# Fitting a minibinder to a lysozyme

This site on a lysozyme from Alphaproteobacteria mixes greasy side chains with charged, mostly acidic ones. A binder must cover the first kind without stranding the second away from water.

Target: MELTRDATQMRIPAKHIGVSDAMKETLAQEEGVRLTVYRDVAGYPTVGVGHLVCPEDRLKVGDTISFERALRLLENDLRQAERAVRRLVGDLMLYQHEFDALADLVYNVGEGNVSENESPMLNRAIARGEYRDIARELHYYHAAGAKAKGLVYRSKRREAIFMDAKYEDPRPAGIGVTRLSDA

Starting 68-residue binder: SRGVGALLLRLYRTSPRPDPDDPEAVAAAREEWFARLEEARERNGPSPEEFEEWVALVEQAFEDFVRS

Computed backbone of the complex, before any changes:
Amino acid sequence: MELTRDATQMRIPAKHIGVSDAMKETLAQEEGVRLTVYRDVAGYPTVGVGHLVCPEDRLKVGDTISFERALRLLENDLRQAERAVRRLVGDLMLYQHEFDALADLVYNVGEGNVSENESPMLNRAIARGEYRDIARELHYYHAAGAKAKGLVYRSKRREAIFMDAKYEDPRPAGIGVTRLSDA
Amino acid sequence: SRGVGALLLRLYRTSPRPDPDDPEAVAAAREEWFARLEEARERNGPSPEEFEEWVALVEQAFEDFVRS
Repeated sequence: MELTRDATQMRIPAKHIGVSDAMKETLAQEEGVRLTVYRDVAGYPTVGVGHLVCPEDRLKVGDTISFERALRLLENDLRQAERAVRRLVGDLMLYQHEFDALADLVYNVGEGNVSENESPMLNRAIARGEYRDIARELHYYHAAGAKAKGLVYRSKRREAIFMDAKYEDPRPAGIGVTRLSDA
Repeated sequence: SRGVGALLLRLYRTSPRPDPDDPEAVAAAREEWFARLEEARERNGPSPEEFEEWVALVEQAFEDFVRS
């Protein structure tokens, strides 16, 4: 094994961190997996693991994709989210779980919504290296104006991932939620 | 299909891919995937309608997995 750095054991520069498998599973749980293009709560065509359809996809509502294509779309979207996290945090050192939580934020709300103008308190906490303040700021983000209870739980989960490396779904009873992360 | 997405990503990433021309290997791999699906069903208690959606998604994902 040639790991030059191990973000699970120490904070390292974000440029050496990518989204973990645990976080990919968390994203699939939060976004769901849909193989037929549908409109999300805001009306945008969406498919796969929360993938916002773009013109290059050549897909429209009602079209069906393979699971393998859904995975390729996810992989590409994650690369974009990883780059966005690295831009957001600059030289701030992170654990794997801190990187993962920020990636979930960007994936959920988009890079435009974490800019200095849109998120001045988050960016200030990052610039000061104040990790507890960063975690607190993660609590308040809601995607696309949705007000469902599910969005509150996602923000709580994101904060718990950042603070404690606790990826478990905080929703009561686990209805509709897999516990297969332990297998 | 919120309840099964994580399972599918894990199965796709970690499962050995059977020889698609070996029907016994394909059947064994499918049995493994559906055993994991049944464990998820028992753990999470989806409605019958939700479970039908889970089954359909796992079927499609498995077919894509074998062909990939």

All structures and outcomes here are computed, and none has been confirmed by experiment. Substitutions are always in the binder, and each mutant is made from the best design so far.

## Mutant 1

The substitutions are L to A at position 9, R to K at 13, L to F at 57 and A to E at 61. L9 touches target K24, A28 and L71, R13 pairs with target D21 and E25, L57 covers target V33 and L35, and A61 meets target F67.

Honestly, the prediction looks like a large step backward. No reliable pose emerges. Lost nonpolar contact may contribute, but no single substitution can be blamed.

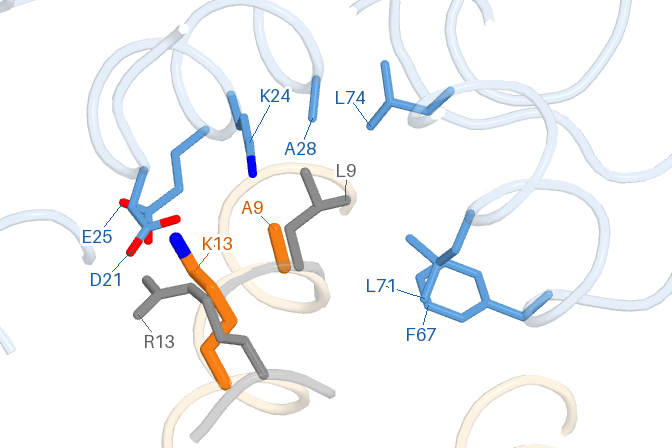
R to K at 13 and L to A at 9, overlaid on the earlier pose near target D21, E25 and L71 (old side chains gray, new orange, target blue). Throughout, dashed lines are the polar contacts of just the one model drawn; some don't hold up in repeat predictions, and the text doesn't count them.

## Mutant 2

This mutant takes L to F at positions 7 and 8, Y to W at 12 and R to K at 43. L8 and Y12 contact target F67, and Y12 also reaches target L71. The others lack steady contacts.

Swapped in, these substitutions severely impair predicted binding. The binder's placement becomes uncertain, perhaps because larger rings crowd target F67.

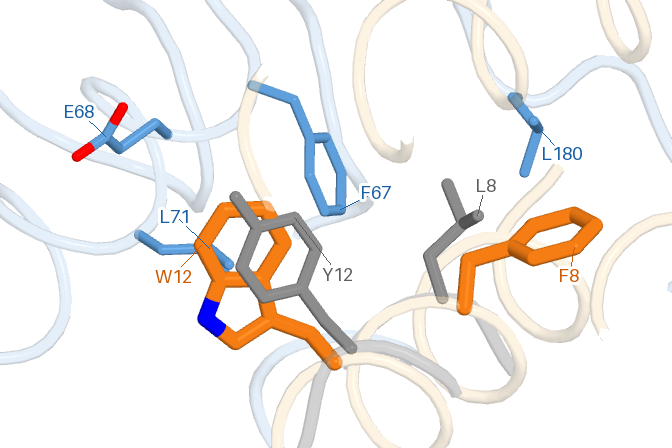
Y to W at 12 and L to F at 8, near target F67 and L71.

## Mutant 3

Q to A at position 60 shortens a side chain resting on target L35.

Against the best design so far, this mutant ranks higher for predicted binding and is carried forward. A60 only grazes target L35, and the pose shifts. Removing a polar amide beside leucine may let the helices settle better.

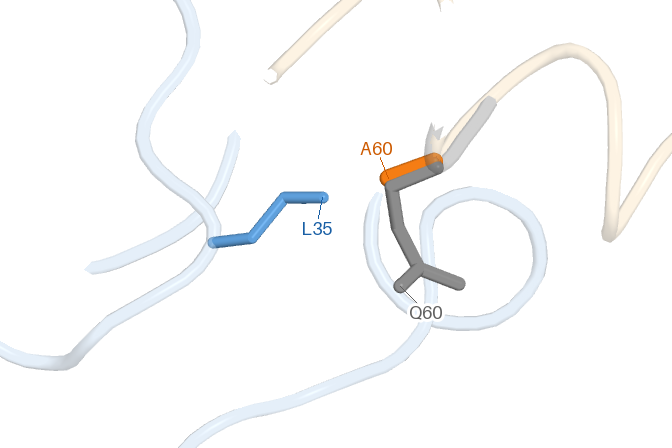
Q to A at 60, beside target L35.

## Mutant 4

N to A at position 44 alters a residue that brushes target G174.

The substitution likely leaves modelled complex formation unaffected and is not kept. A44 has no steady contact, suggesting that the amide contributes little.

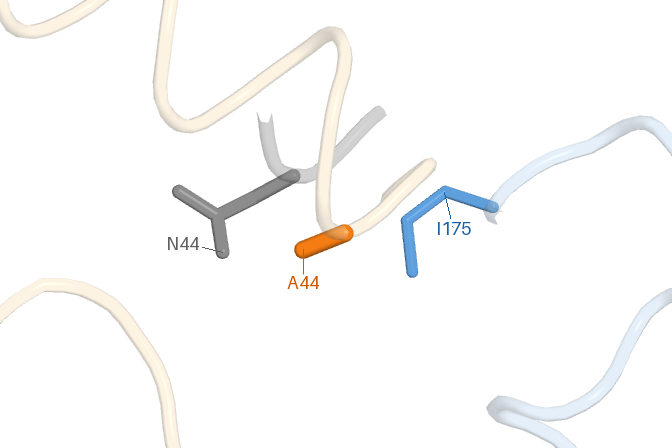
N to A at 44, near target I175.

## Mutant 5

The substitutions are G to I at position 5, L to G at 9, R to Q at 13 and L to M at 57. G5 skims target A28 and V33, L9 contacts target K24, E25, A28 and L71, R13 pairs with target D21 and E25, and L57 covers target V33 and L35.

This looks like a major predicted setback, with no dependable pose. Glycine at 9 may both empty the interface and loosen the helix, though its effect is not isolated.

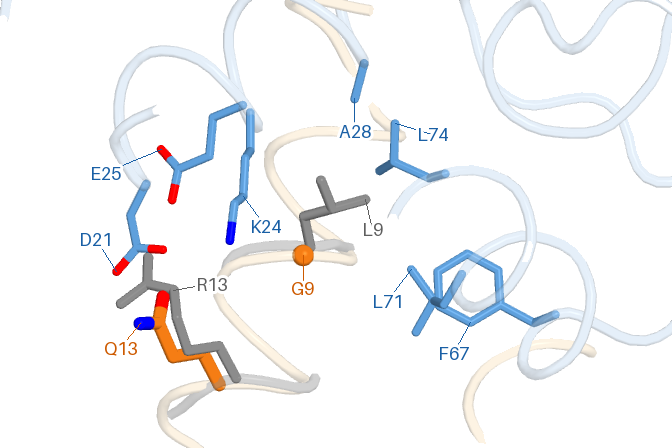
R to Q at 13 and L to G at 9, overlaid on the earlier pose near target D21, E25 and L71.

## Mutant 6

R to N at position 13 replaces a salt-bridge partner of target D21 and E25.

On its own, this substitution sharply impairs predicted binding. N13 makes no steady contact, and binder L9 loses target L71. Short, neutral asparagine probably lacks the reach and charge this position needs.

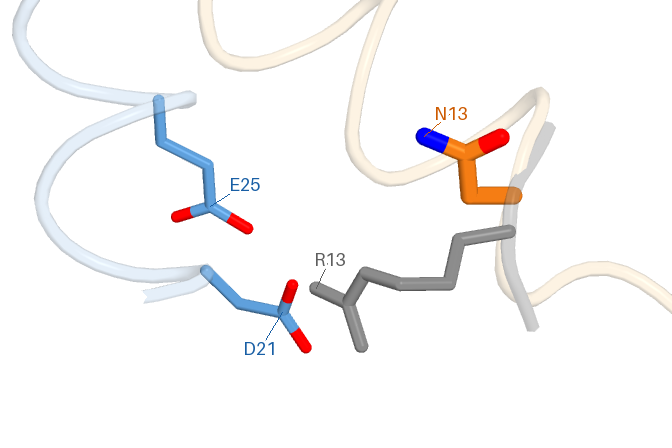
R to N at 13, near target D21 and E25.

## Mutant 7

E to A at position 31 changes a second-helix residue with no steady target contact.

The mutant ranks about equally for predicted binding and is set aside. A31 also stays clear of the target. A salt bridge appears between binder E53 and target R179, without evident benefit.

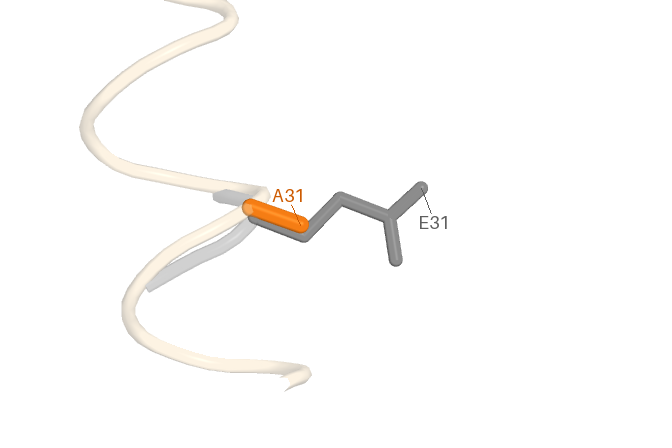
E to A at 31, with no target residue nearby.

## Mutant 8

The substitutions are R to S at position 10, Y to R at 12, A to L at 61 and D to E at 64. R10 pairs with target E25. Y12, A61 and D64 surround target F67, with D64 hydrogen-bonding to the backbone of target F67 and E68.

Together they are predicted to strongly disfavor complex formation. No trustworthy pose remains, plausibly because both a charge pair and the fit around target F67 are disturbed.

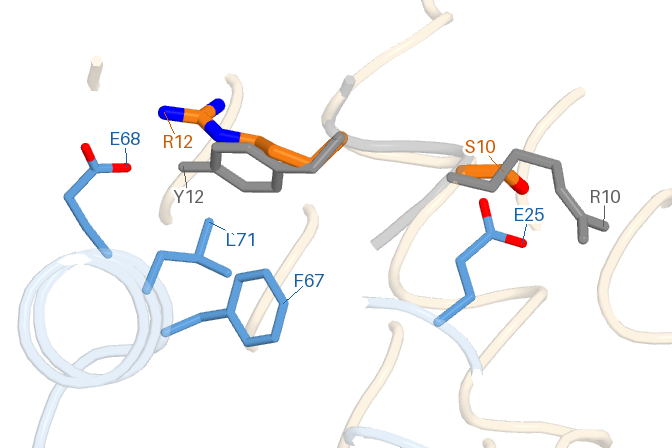
Y to R at 12 and R to S at 10, overlaid on the earlier pose near target E25 and F67.

## Mutant 9

This mutant combines V to P at position 4, N to A at 44, G to R at 45 and A to V at 61. V4 and G45 lack steady contacts, N44 brushes target G174, and A61 meets target F67.

The prediction looks like an improvement, and all four are kept. A44 forms a backbone hydrogen bond with target G174, R45 grazes target A173 and G174, and V61 rests against target F67. Binder R2 loses its packing against target Q29, as does binder L8 against target F67. Since A44 alone is neutral, the gain presumably requires at least one of its companions.

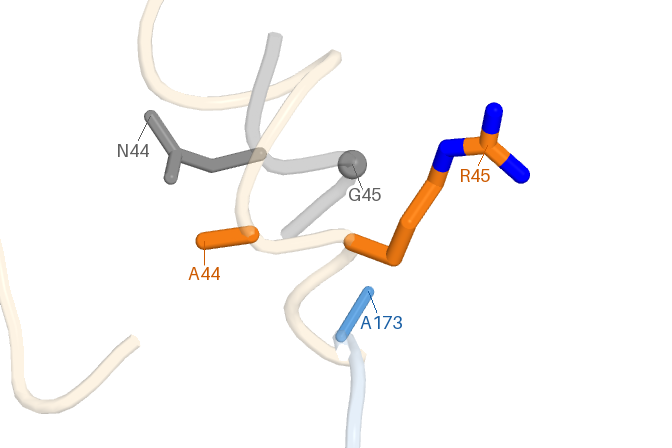
N to A at 44 and G to R at 45, near target A173.

## Mutant 10

The substitutions are L to V at position 9, E to A at 24, A to L at 40 and A to E at 44. L9 contacts target K24, E25 and L71, and A44 bonds to target G174. The others lack steady contacts.

Swapped in, they hardly alter predicted binding and are dropped. V9 retains only target E25, and E44 skims target Q29 and G174. A new hydrogen bond from binder R2 to the backbone of target R171 may offset the losses.

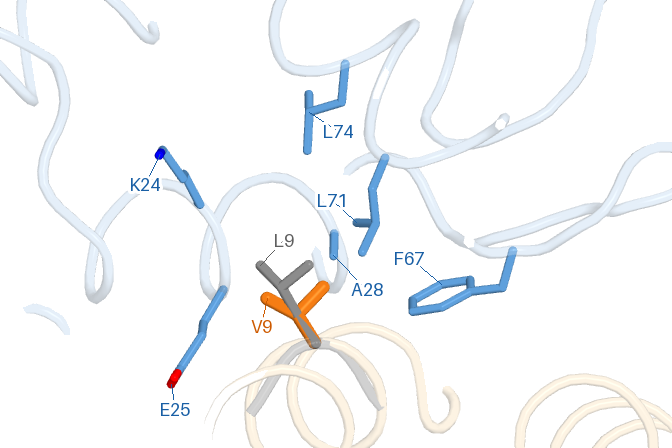
L to V at 9, near target K24, E25 and L71.

## Mutant 11

L to E at position 9 puts an acid where leucine touches target K24, E25 and L71.

This mutant ranks far lower for predicted binding and has no settled pose. The carboxylate is probably costly to bury and repelled by target E25.

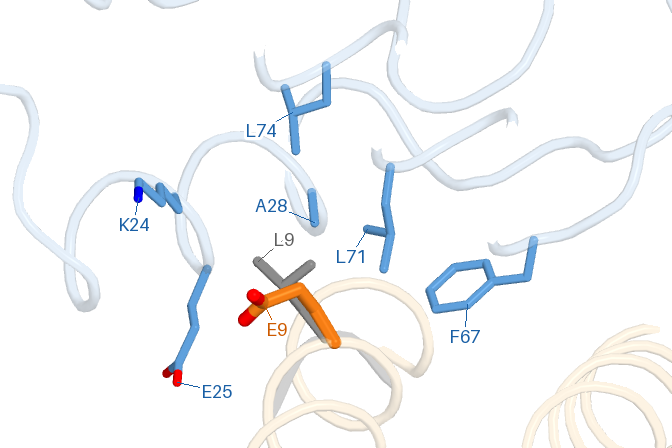
L to E at 9, overlaid on the earlier pose near target K24, E25 and L71.

## Mutant 12

E to R at position 38 reverses a charge that has no steady target partner.

Modelled complex formation is likely unaffected, and the substitution is not kept. R38 finds no partner either, which presumably explains the result.

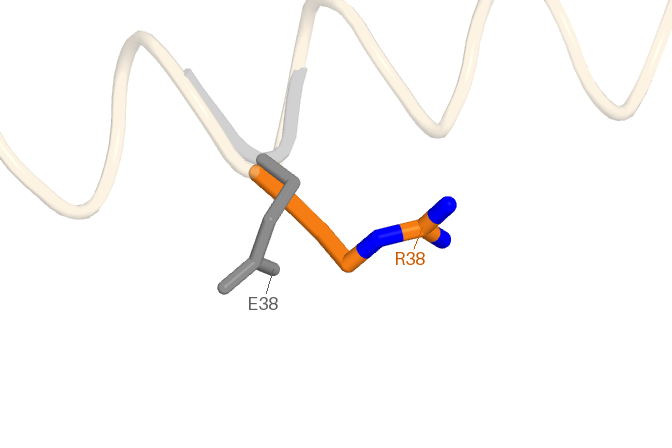
E to R at 38, with no target residue nearby.

## Mutant 13

The substitutions are L to Y at position 9, S to G at 15 and A to V at 44. L9 touches target K24, E25 and L71, S15 has no steady contact, and A44 bonds to target G174.

This looks like a predicted step forward, and all three are kept. Y9 preserves leucine's contacts and adds a hydrogen bond to target D21. G15 remains unengaged, and V44 keeps the backbone bond. Tyrosine is the plausible contributor, although it is not tested alone.

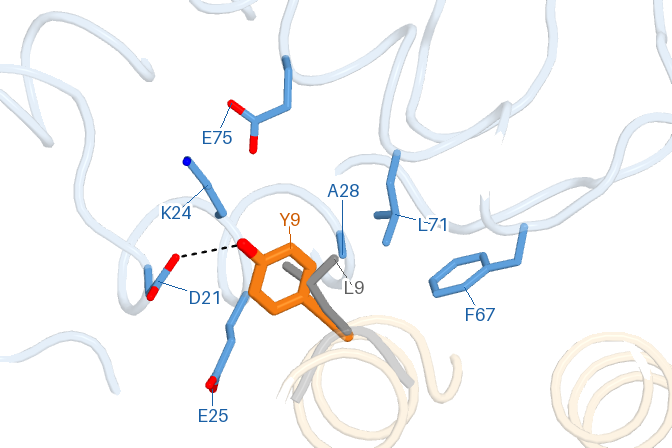
L to Y at 9, near target D21, K24, E25 and L71.

## Mutant 14

This mutant takes Y to R at position 12, R to K at 45 and L to V at 57. Y12 lies against target F67, E68 and L71, R45 grazes target G174 and V177, and L57 covers target V33 and L35.

In the best design so far, these substitutions greatly impair predicted binding. The pose is unresolved, possibly because both nonpolar patches lose cover.

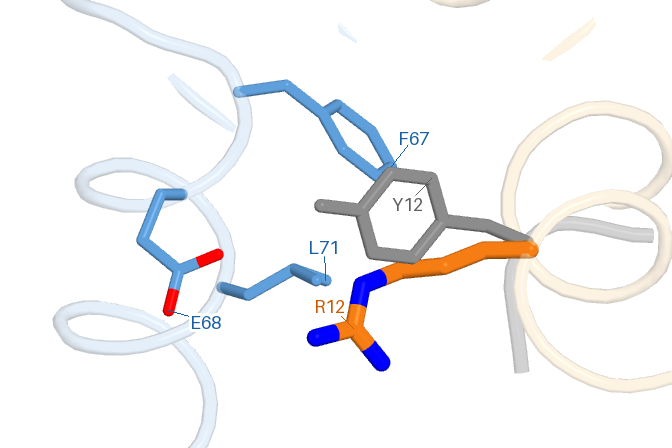
Y to R at 12, near target F67, E68 and L71.

## Mutant 15

The substitutions are R to Y at position 2, G to D at 3, L to W at 8 and E to I at 53. R2 lies along target R171 and hydrogen-bonds to the backbone of target P172. G3 skims target Q29, L8 skims target F67, and E53 has no steady partner.

The mutant ranks much lower for predicted binding, with no credible pose. Losing R2's bond or crowding target F67 could be responsible.

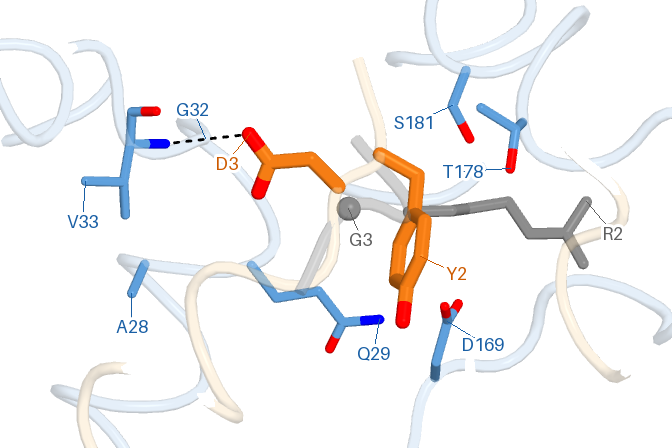
R to Y at 2 and G to D at 3, near target Q29 and D169.

## Mutant 16

This mutant combines S to Y at position 1, A to R at 6, R to T at 43 and P to V at 46. S1 shares a backbone hydrogen bond with target E30, and A6 touches target E25. R43 and P46 brush target A173 and V177, respectively.

The set is expected to strongly disfavor complex formation. Y1 trades the backbone bond for contact with target L180, R6 pairs with target E25 and touches target Q29, T43 grazes target A173 and G174, and V46 disengages. These contacts do not readily explain so large a loss.

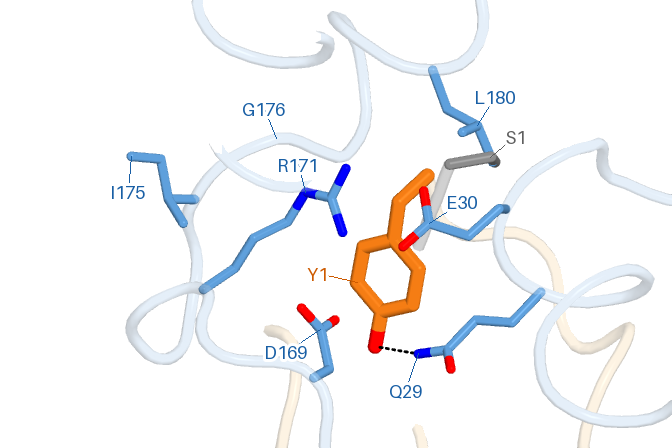
S to Y at 1, near target E30 and L180.

## Mutant 17

L to I at position 8 reshapes a side chain in faint contact with target F67.

Honestly, the prediction looks like a wash, so leucine stays. I8 meets target F67 more fully and binder E53 pairs with target R179, but neither contact appears to add much.

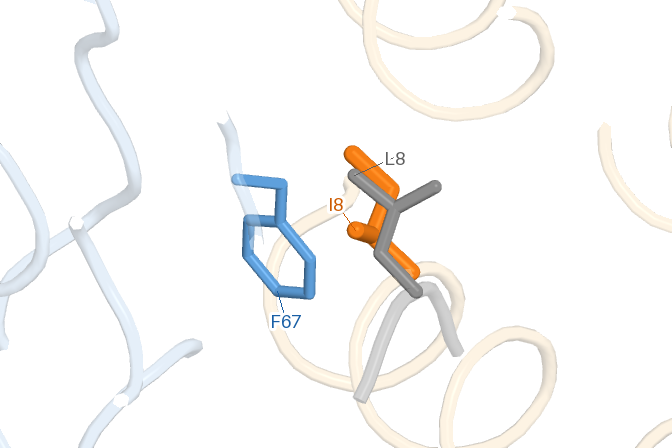
L to I at 8, beside target F67.

## What this target wants

The best design overall is mutant 13, whose predicted interface is confident and ranks far above the start. It carries the substituted residues P4, Y9, G15, V44, R45, A60 and V61.

Final sequence: SRGPGALLYRLYRTGPRPDPDDPEAVAAAREEWFARLEEARERVRPSPEEFEEWVALVEAVFEDFVRS

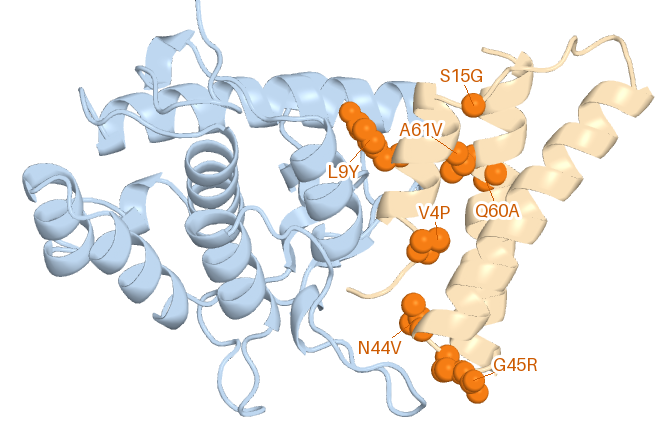
The final complex, with the target pale blue, the binder pale orange and side chains that differ from the start as orange spheres.

The predictions favor nonpolar cover, with binder Y12 and V61 against target F67, binder L57 over target V33 and L35, and a small alanine at 60. These roles, apart from position 60, are inferred from contacts and combined substitutions. At position 9, leucine and valine are tolerated, while tyrosine offers both a ring for packing and a hydroxyl for target D21.

Near the target's acids, the predictions favor long, basic side chains. Binder R10 pairs with target E25, and asparagine is a poor replacement for binder R13. In the final model, however, R13 only lies against target L71, so its reach may matter as well as its charge. At the rim, binder S1, R2, V44 and D64 hydrogen-bond to the target backbone at E30, P172, G174 and F67, respectively.

The predictions argue most directly against an acid at 9 and a short, neutral residue at 13. Every combination that replaces binder Y12 or L57 also fares badly, while charge changes away from the interface, at 31 and 38, make little difference.